Nanobody design against a bacterial cell surface protein

The target is a bacterial cell surface protein, possibly a single domain of it: MEIPGRVTDIQSWAFFGNRLISLNIPDSVTNIGIQAFAGNQLTEVHLPKGIKDIKLGTFASNKLQFVIIPDGVTEIKSDAFINNQLTSVTIPDSVMNIEMNAFRDNRLTKVTLGPETTYSSYSFDSTVEIVGGKLIN

The starting binder is a nanobody (VHH), numbered sequentially along its chain: QVQLVESGGGLVQAGGSLRLSCAASGSIGDHNARGWYRQAPGKQRELVATITSFGNTFYADSVKGRFTISRDNAKNTVYLQMNSLKPEDTAVYYCRHVSVRGDGEYDYWGQGTQVTVSS

Backbone model:
Amino acid sequence: MEIPGRVTDIQSWAFFGNRLISLNIPDSVTNIGIQAFAGNQLTEVHLPKGIKDIKLGTFASNKLQFVIIPDGVTEIKSDAFINNQLTSVTIPDSVMNIEMNAFRDNRLTKVTLGPETTYSSYSFDSTVEIVGGKLIN
Amino acid sequence: QVQLVESGGGLVQAGGSLRLSCAASGSIGDHNARGWYRQAPGKQRELVATITSFGNTFYADSVKGRFTISRDNAKNTVYLQMNSLKPEDTAVYYCRHVSVRGDGEYDYWGQGTQVTVSS
Repeated sequence: MEIPGRVTDIQSWAFFGNRLISLNIPDSVTNIGIQAFAGNQLTEVHLPKGIKDIKLGTFASNKLQFVIIPDGVTEIKSDAFINNQLTSVTIPDSVMNIEMNAFRDNRLTKVTLGPETTYSSYSFDSTVEIVGGKLIN
Repeated sequence: QVQLVESGGGLVQAGGSLRLSCAASGSIGDHNARGWYRQAPGKQRELVATITSFGNTFYADSVKGRFTISRDNAKNTVYLQMNSLKPEDTAVYYCRHVSVRGDGEYDYWGQGTQVTVSS
């Protein structure tokens, strides 16, 4: 699916429960609402460089195998990538907080976090090795 | 702020029907989605159906054509009509209410109601 380059705001639930397989979000987008792409079949997504957070459940229950979080994102909120197929994730040092369940139910084995990135014991599966970051529980 | 109460679960034979209800109390907000998720023993919780405050509906492929989600705004209640039930529909069904307001995003879950479909 291709989102038009003039779009700046994707509303909450805009594509909830669709059958999307791939998605290119243009860099003009600065807001993506809660659960906007939850419940699809996405295997890949290109996140726009202008977003500041990844909101509650935005990509929950997809088939993503990897994701690159744009520099400038400061918050990865609850359930953001829960129930995907992630084997790797790139999390920039700009990320200050990773909330509960954000990367639960994935296939991650090791994640490297910046020294100021906070996370909870439920942000990732219990089997994931976390290098860096600050556990806040 | 929001409490969700599910009802209507129970034991039914394959091919039968049940209607689940999810009543909400408290401040539900004008911009929201409410829906049903289910979890079978040993499985991950999965989306079943959702209805938005604008009336748009979404269904999992496994239930499309058999289940219908609807709402009654006067009673602040969302219903899931489940027809042509199969043993694989056996699960605990949870209501979820998610809202967007000027002061933030809110996410509420019910306690769950058991649905058991015998063969």

All structures and binding effects described here are computed, and none has been measured.

1. The first mutant changes F to K at position 54 (CDR2) and V to M at position 98 (CDR3). F54 has no steady target contact, while V98 rests against target W13 and I34. The takeaway is that predicted binding improves greatly, and this mutant becomes the parent. K54 also stays clear of the target. M98 keeps W13 and trades I34 for Q35 and L56, while binder Q44, T52 and F58 pick up target R104, F16 and S61, respectively. Methionine's longer, flexible side chain may fill this patch better, but neither change is tested alone.

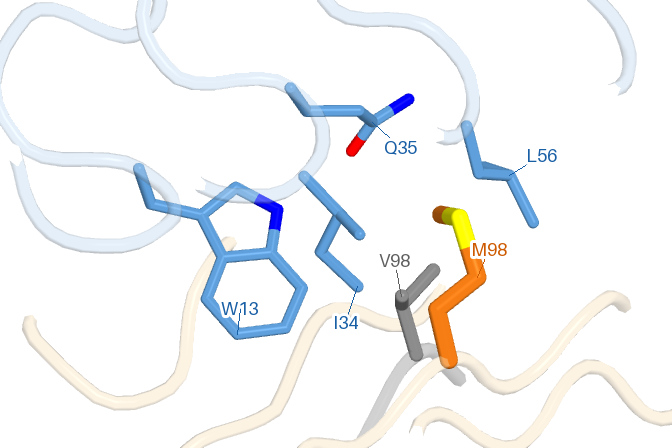
V to M at position 98 near target W13, I34, Q35 and L56, with the old side chain gray, the new one orange and target residues blue. Here and below, any dashes link polar atoms that lie close in one sampled model; the description keeps to bonds found in a majority of the models.

2. This mutant changes S to L at position 99 and E to W at position 105, both in CDR3. S99 grazes target W13 and I34, while E105 lies against I34 and forms a salt bridge with K55. The pair is predicted to be highly unfavorable for binding, and the parent stays. No reliable bound structure emerges. Losing the charge pairing and adding bulk are both plausible causes.

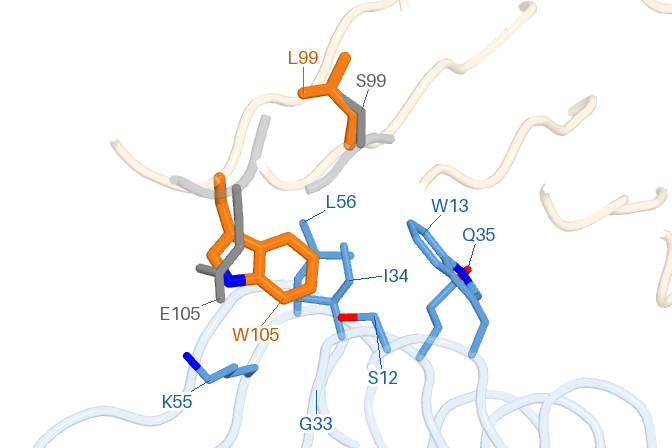
S to L at position 99 and E to W at position 105, overlaid on the parent's pose, with target W13, I34 and K55 among the residues drawn.

3. The changes are V to W at position 100 and D to E at position 107, both in CDR3. V100 sits against target W13 and I34, and D107 against L56. If both are applied, binding is expected to go down sharply, so neither is kept. The mutant cannot be placed on the target with confidence. Tryptophan may be too large for valine's space, though the longer acid could also contribute.

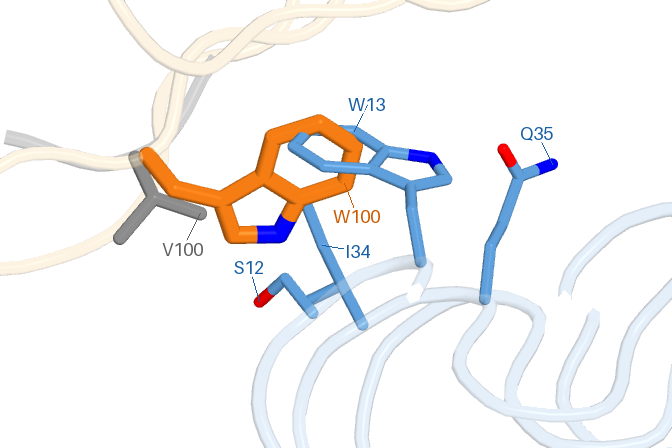
V to W at position 100, overlaid on the parent's pose, with target S12, W13, I34 and Q35.

4. This mutant changes H to I at position 31 in CDR1, where histidine touches target W13. With this change, the binder is expected to bind less tightly, and the parent stays. I31 still meets W13, but the salt bridge from binder E105 to target K55 disappears. The cost may therefore come from a shift elsewhere in the interface.

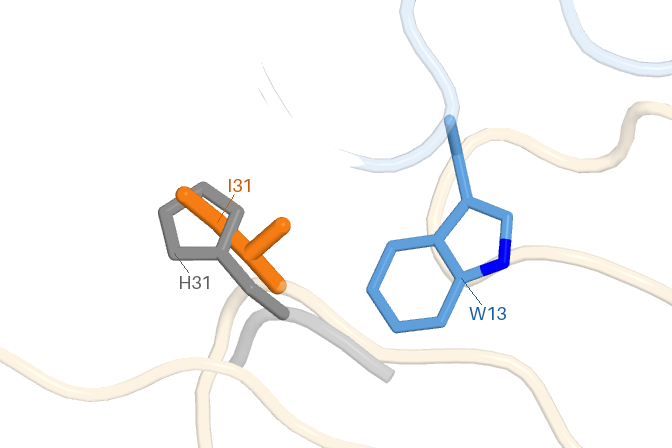
H to I at position 31, beside target W13.

5. The changes are N to D at position 32 (CDR1) and R to L at position 96 (CDR3). N32 brushes target W13, and R96 forms a salt bridge with target D79. With both in place, predicted binding is far weaker than for the parent, which is retained. The binding geometry is uncertain. Leucine cannot pair with D79, a likely cost, although the added charge at 32 may matter too.

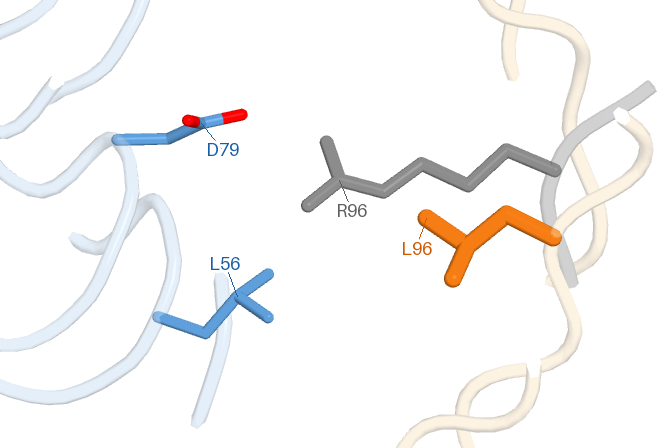
R to L at position 96, with target L56 and D79.

6. This mutant changes T to L at position 50 in CDR2, where threonine rests on target F16. Taken on its own, the change appears to disfavor binding in the model and is dropped. L50 still touches F16, but binder F58 loses target S61, the E105 bridge to target K55 breaks, and binder K64 comes near the similarly charged target R19. The larger side chain probably nudges the binder out of position.

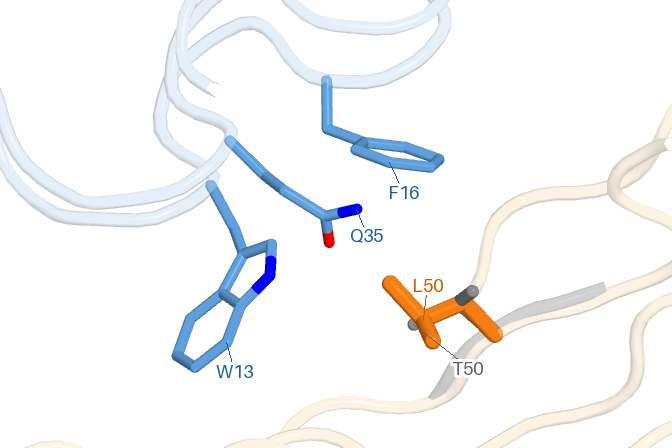
T to L at position 50, with the parent overlaid on the mutant's pose, near target W13, F16 and Q35.

7. The changes are H to N at position 31 and M to I at position 98. H31 contacts target W13, and M98 reaches W13, Q35 and L56. The upshot is that predicted binding deteriorates, so the parent stays. N31 keeps W13, while I98 touches W13 and I34, as the original valine did. The E105 bridge to target K55 is lost again. Isoleucine may lack methionine's reach, but the change at 31 could equally be responsible.

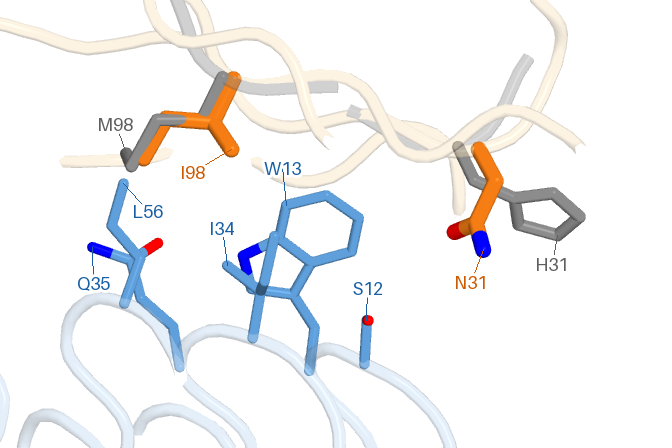
H to N at position 31 and M to I at position 98, with target S12, W13, I34, Q35 and L56.

8. This mutant combines H to I at position 31 with N to K at position 56 (CDR2). H31 lies against target W13, and N56 only skims F16. The combination is predicted to be favorable for binding and becomes the parent. I31 stays on W13, while K56 lies along target F16 and G17 and hydrogen-bonds to N18. Mutant 4 differs only in lacking K56, so the gain points to lysine, whose long chain can cover the loop and bring an amine to N18.

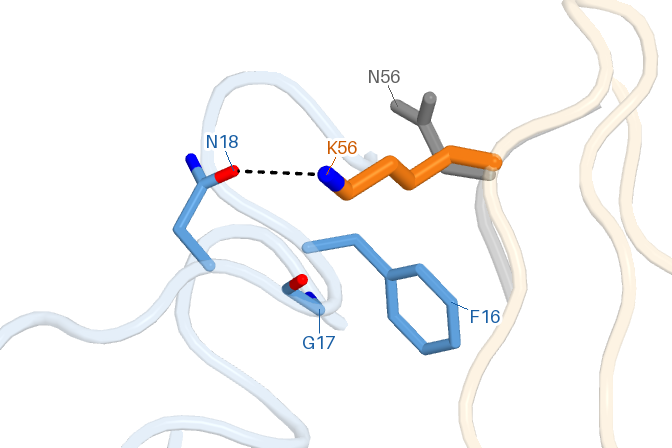
N to K at position 56, with target F16, G17 and N18.

9. The change is R to K at position 101 in CDR3, where arginine makes no lasting target contact. If it is applied, binding is predicted to go up, and this mutant becomes the parent. K101 keeps the positive charge and makes no lasting contact either, so the contacts do not explain the gain.

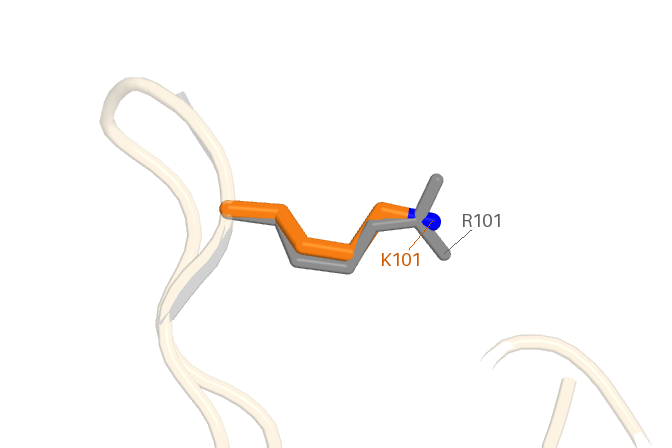
R to K at position 101, with no target residue near enough to draw.

10. This mutant changes K to Y at position 56, where lysine contacts target F16 and G17 and hydrogen-bonds to N18. The binder is now expected to bind much less tightly, and K56 stays. Y56 finds no steady contact. Binder T52 loses target F16, and framework Q44 and R45 lose target R104. Q44 bonds to target D105 instead, F58 gains G17, and K64 nears target R19. The rigid ring seems unable to follow the loop as lysine does.

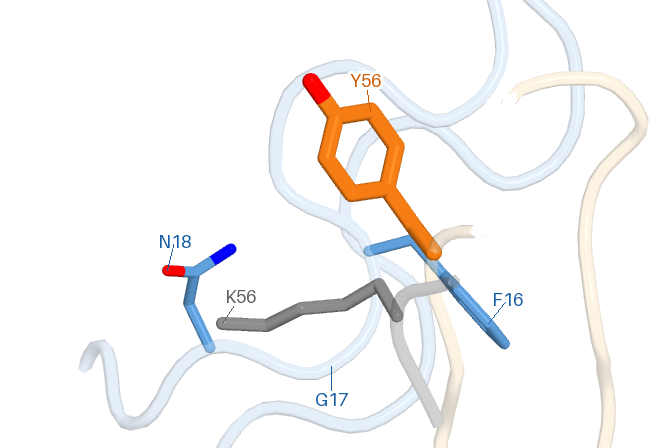
K to Y at position 56, with target F16, G17 and N18.

11. The change is K to G at position 56, removing the side chain that spans target F16, G17 and N18. With glycine in place, modelled binding is far weaker than for the parent, which stays. G56 retains only slight contact with F16. Alongside asparagine and tyrosine, this suggests that the position needs reach, flexibility and a polar tip together.

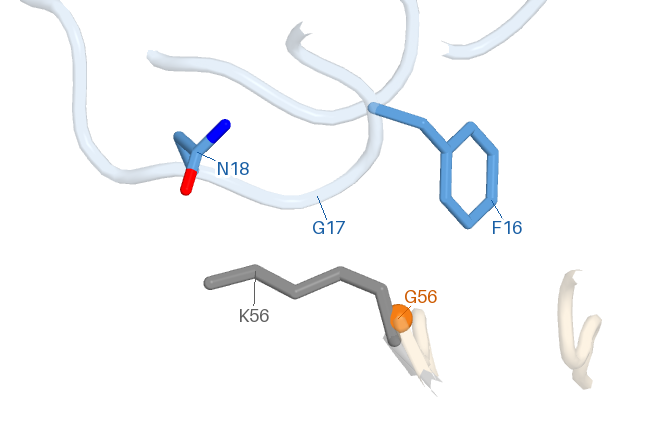
K to G at position 56, with target F16, G17 and N18.

12. The changes are F to N at position 58 (CDR2) and S to A at position 99. F58 covers target F16, G39 and S61, while S99 grazes W13 and I34. Together they appear to disfavor binding strongly in the model, and both are dropped. N58 keeps only F16, and binder K56 loses target G17, although Q44 gains a hydrogen bond to target R104. A99 sits much as serine does, so the missing aromatic ring is the likelier cause, though it is not isolated.

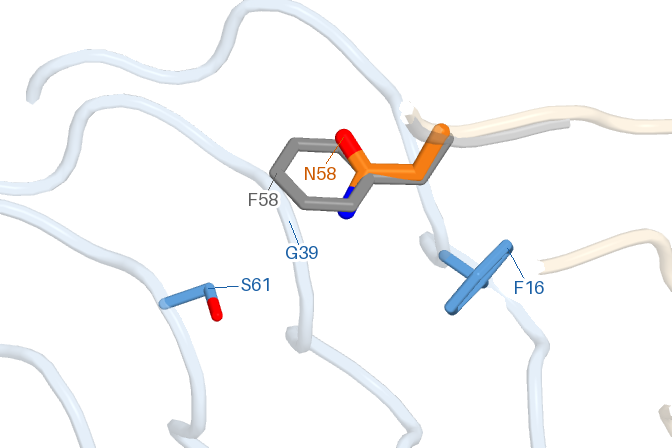
F to N at position 58, with target F16, G39 and S61.

13. This mutant changes I to L at position 31 and S to N at position 99. I31 rests on target W13, and S99 lightly touches W13 and I34. The result is that predicted binding deteriorates sharply, and the parent stays. L31 keeps W13, while N99 brushes only W13. These small contact differences do not account for so large a drop.

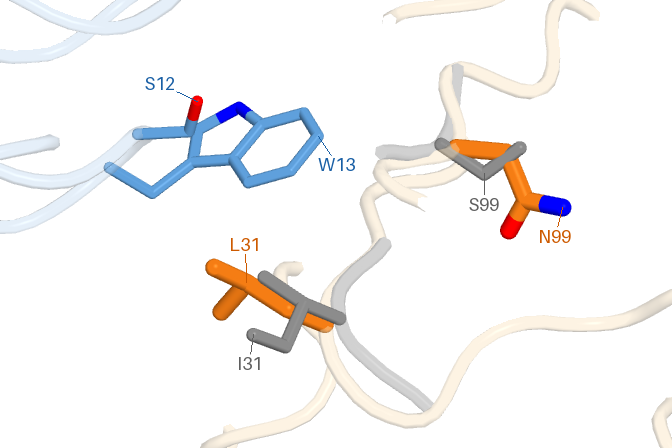
I to L at position 31 and S to N at position 99, with target S12 and W13.

14. The change is R to Q at position 96, where arginine pairs with target D79. It is predicted to be highly unfavorable for binding and is not kept. Q96 loses the salt bridge and only grazes target L56. Binder R45 loses its backbone hydrogen bond to target R104, while Q44 picks up target Y122. This single change suggests that a shorter, neutral polar group cannot replace arginine.

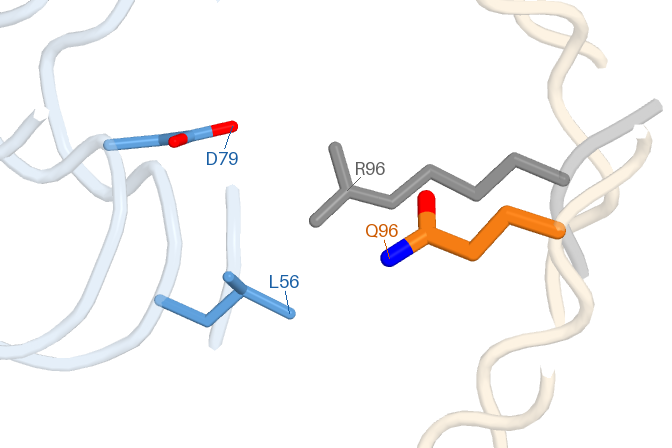
R to Q at position 96, with target L56 and D79.

15. The changes are N to Q at position 32 and R to M at position 96. N32 skims target W13, and R96 forms the bridge to D79. If both are applied, binding is expected to go down steeply, so the parent stays. No dependable complex is predicted. Methionine is long but uncharged, which fits a need for charge at 96, although Q32 may contribute.

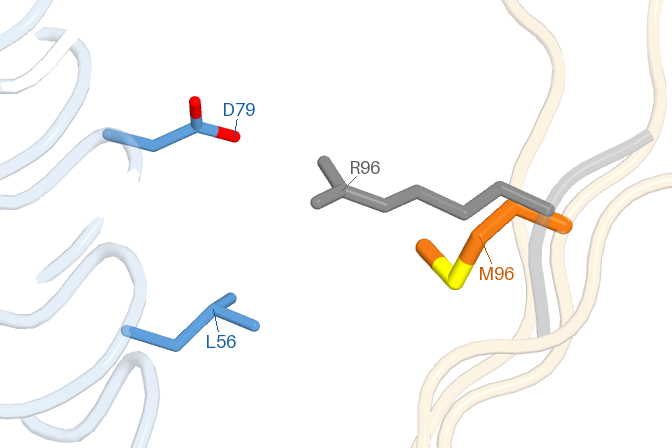
R to M at position 96, overlaid on the parent's pose, with target L56 and D79.

The best design overall is mutant 9, which carries I31, K54, K56, M98 and K101. It is predicted to bind far better than the start, with a confidently modelled interface.

Final sequence: QVQLVESGGGLVQAGGSLRLSCAASGSIGDINARGWYRQAPGKQRELVATITSKGKTFYADSVKGRFTISRDNAKNTVYLQMNSLKPEDTAVYYCRHMSVKGDGEYDYWGQGTQVTVSS

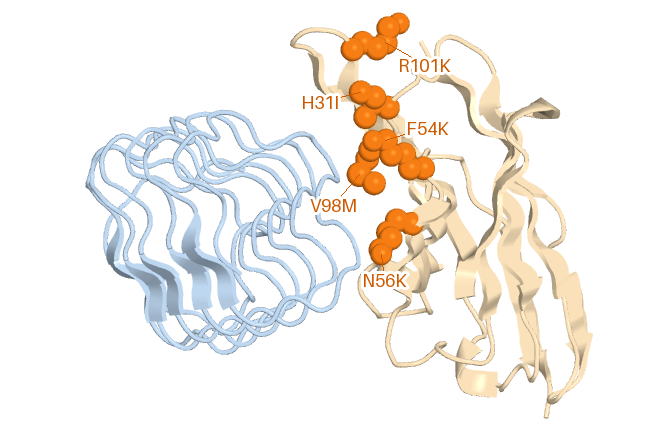
The final complex, with the target pale blue, the binder pale orange and side chains that differ from the start as orange spheres.

The predictions favor a binder that surrounds target W13 with modest nonpolar side chains, here I31, A33, M98 and V100, with M98 extending to Q35 and V100 to I34. Around target F16 they favor a small residue at 50, supported by T52, a flexible lysine at 56 that reaches N18, and probably an aromatic ring at 58. They also favor complementary charges: binder R96 against target D79 and, less directly tested, E105 against K55. Binder D107 on target L56 and framework Q44 and R45 on target R104 complete the interface.

The predictions argue against neutralizing position 96, enlarging 50 to leucine, or putting glycine or tyrosine at 56. Tryptophan at 100 or 105 and replacements for S99 also merit caution, though they appear only in paired changes.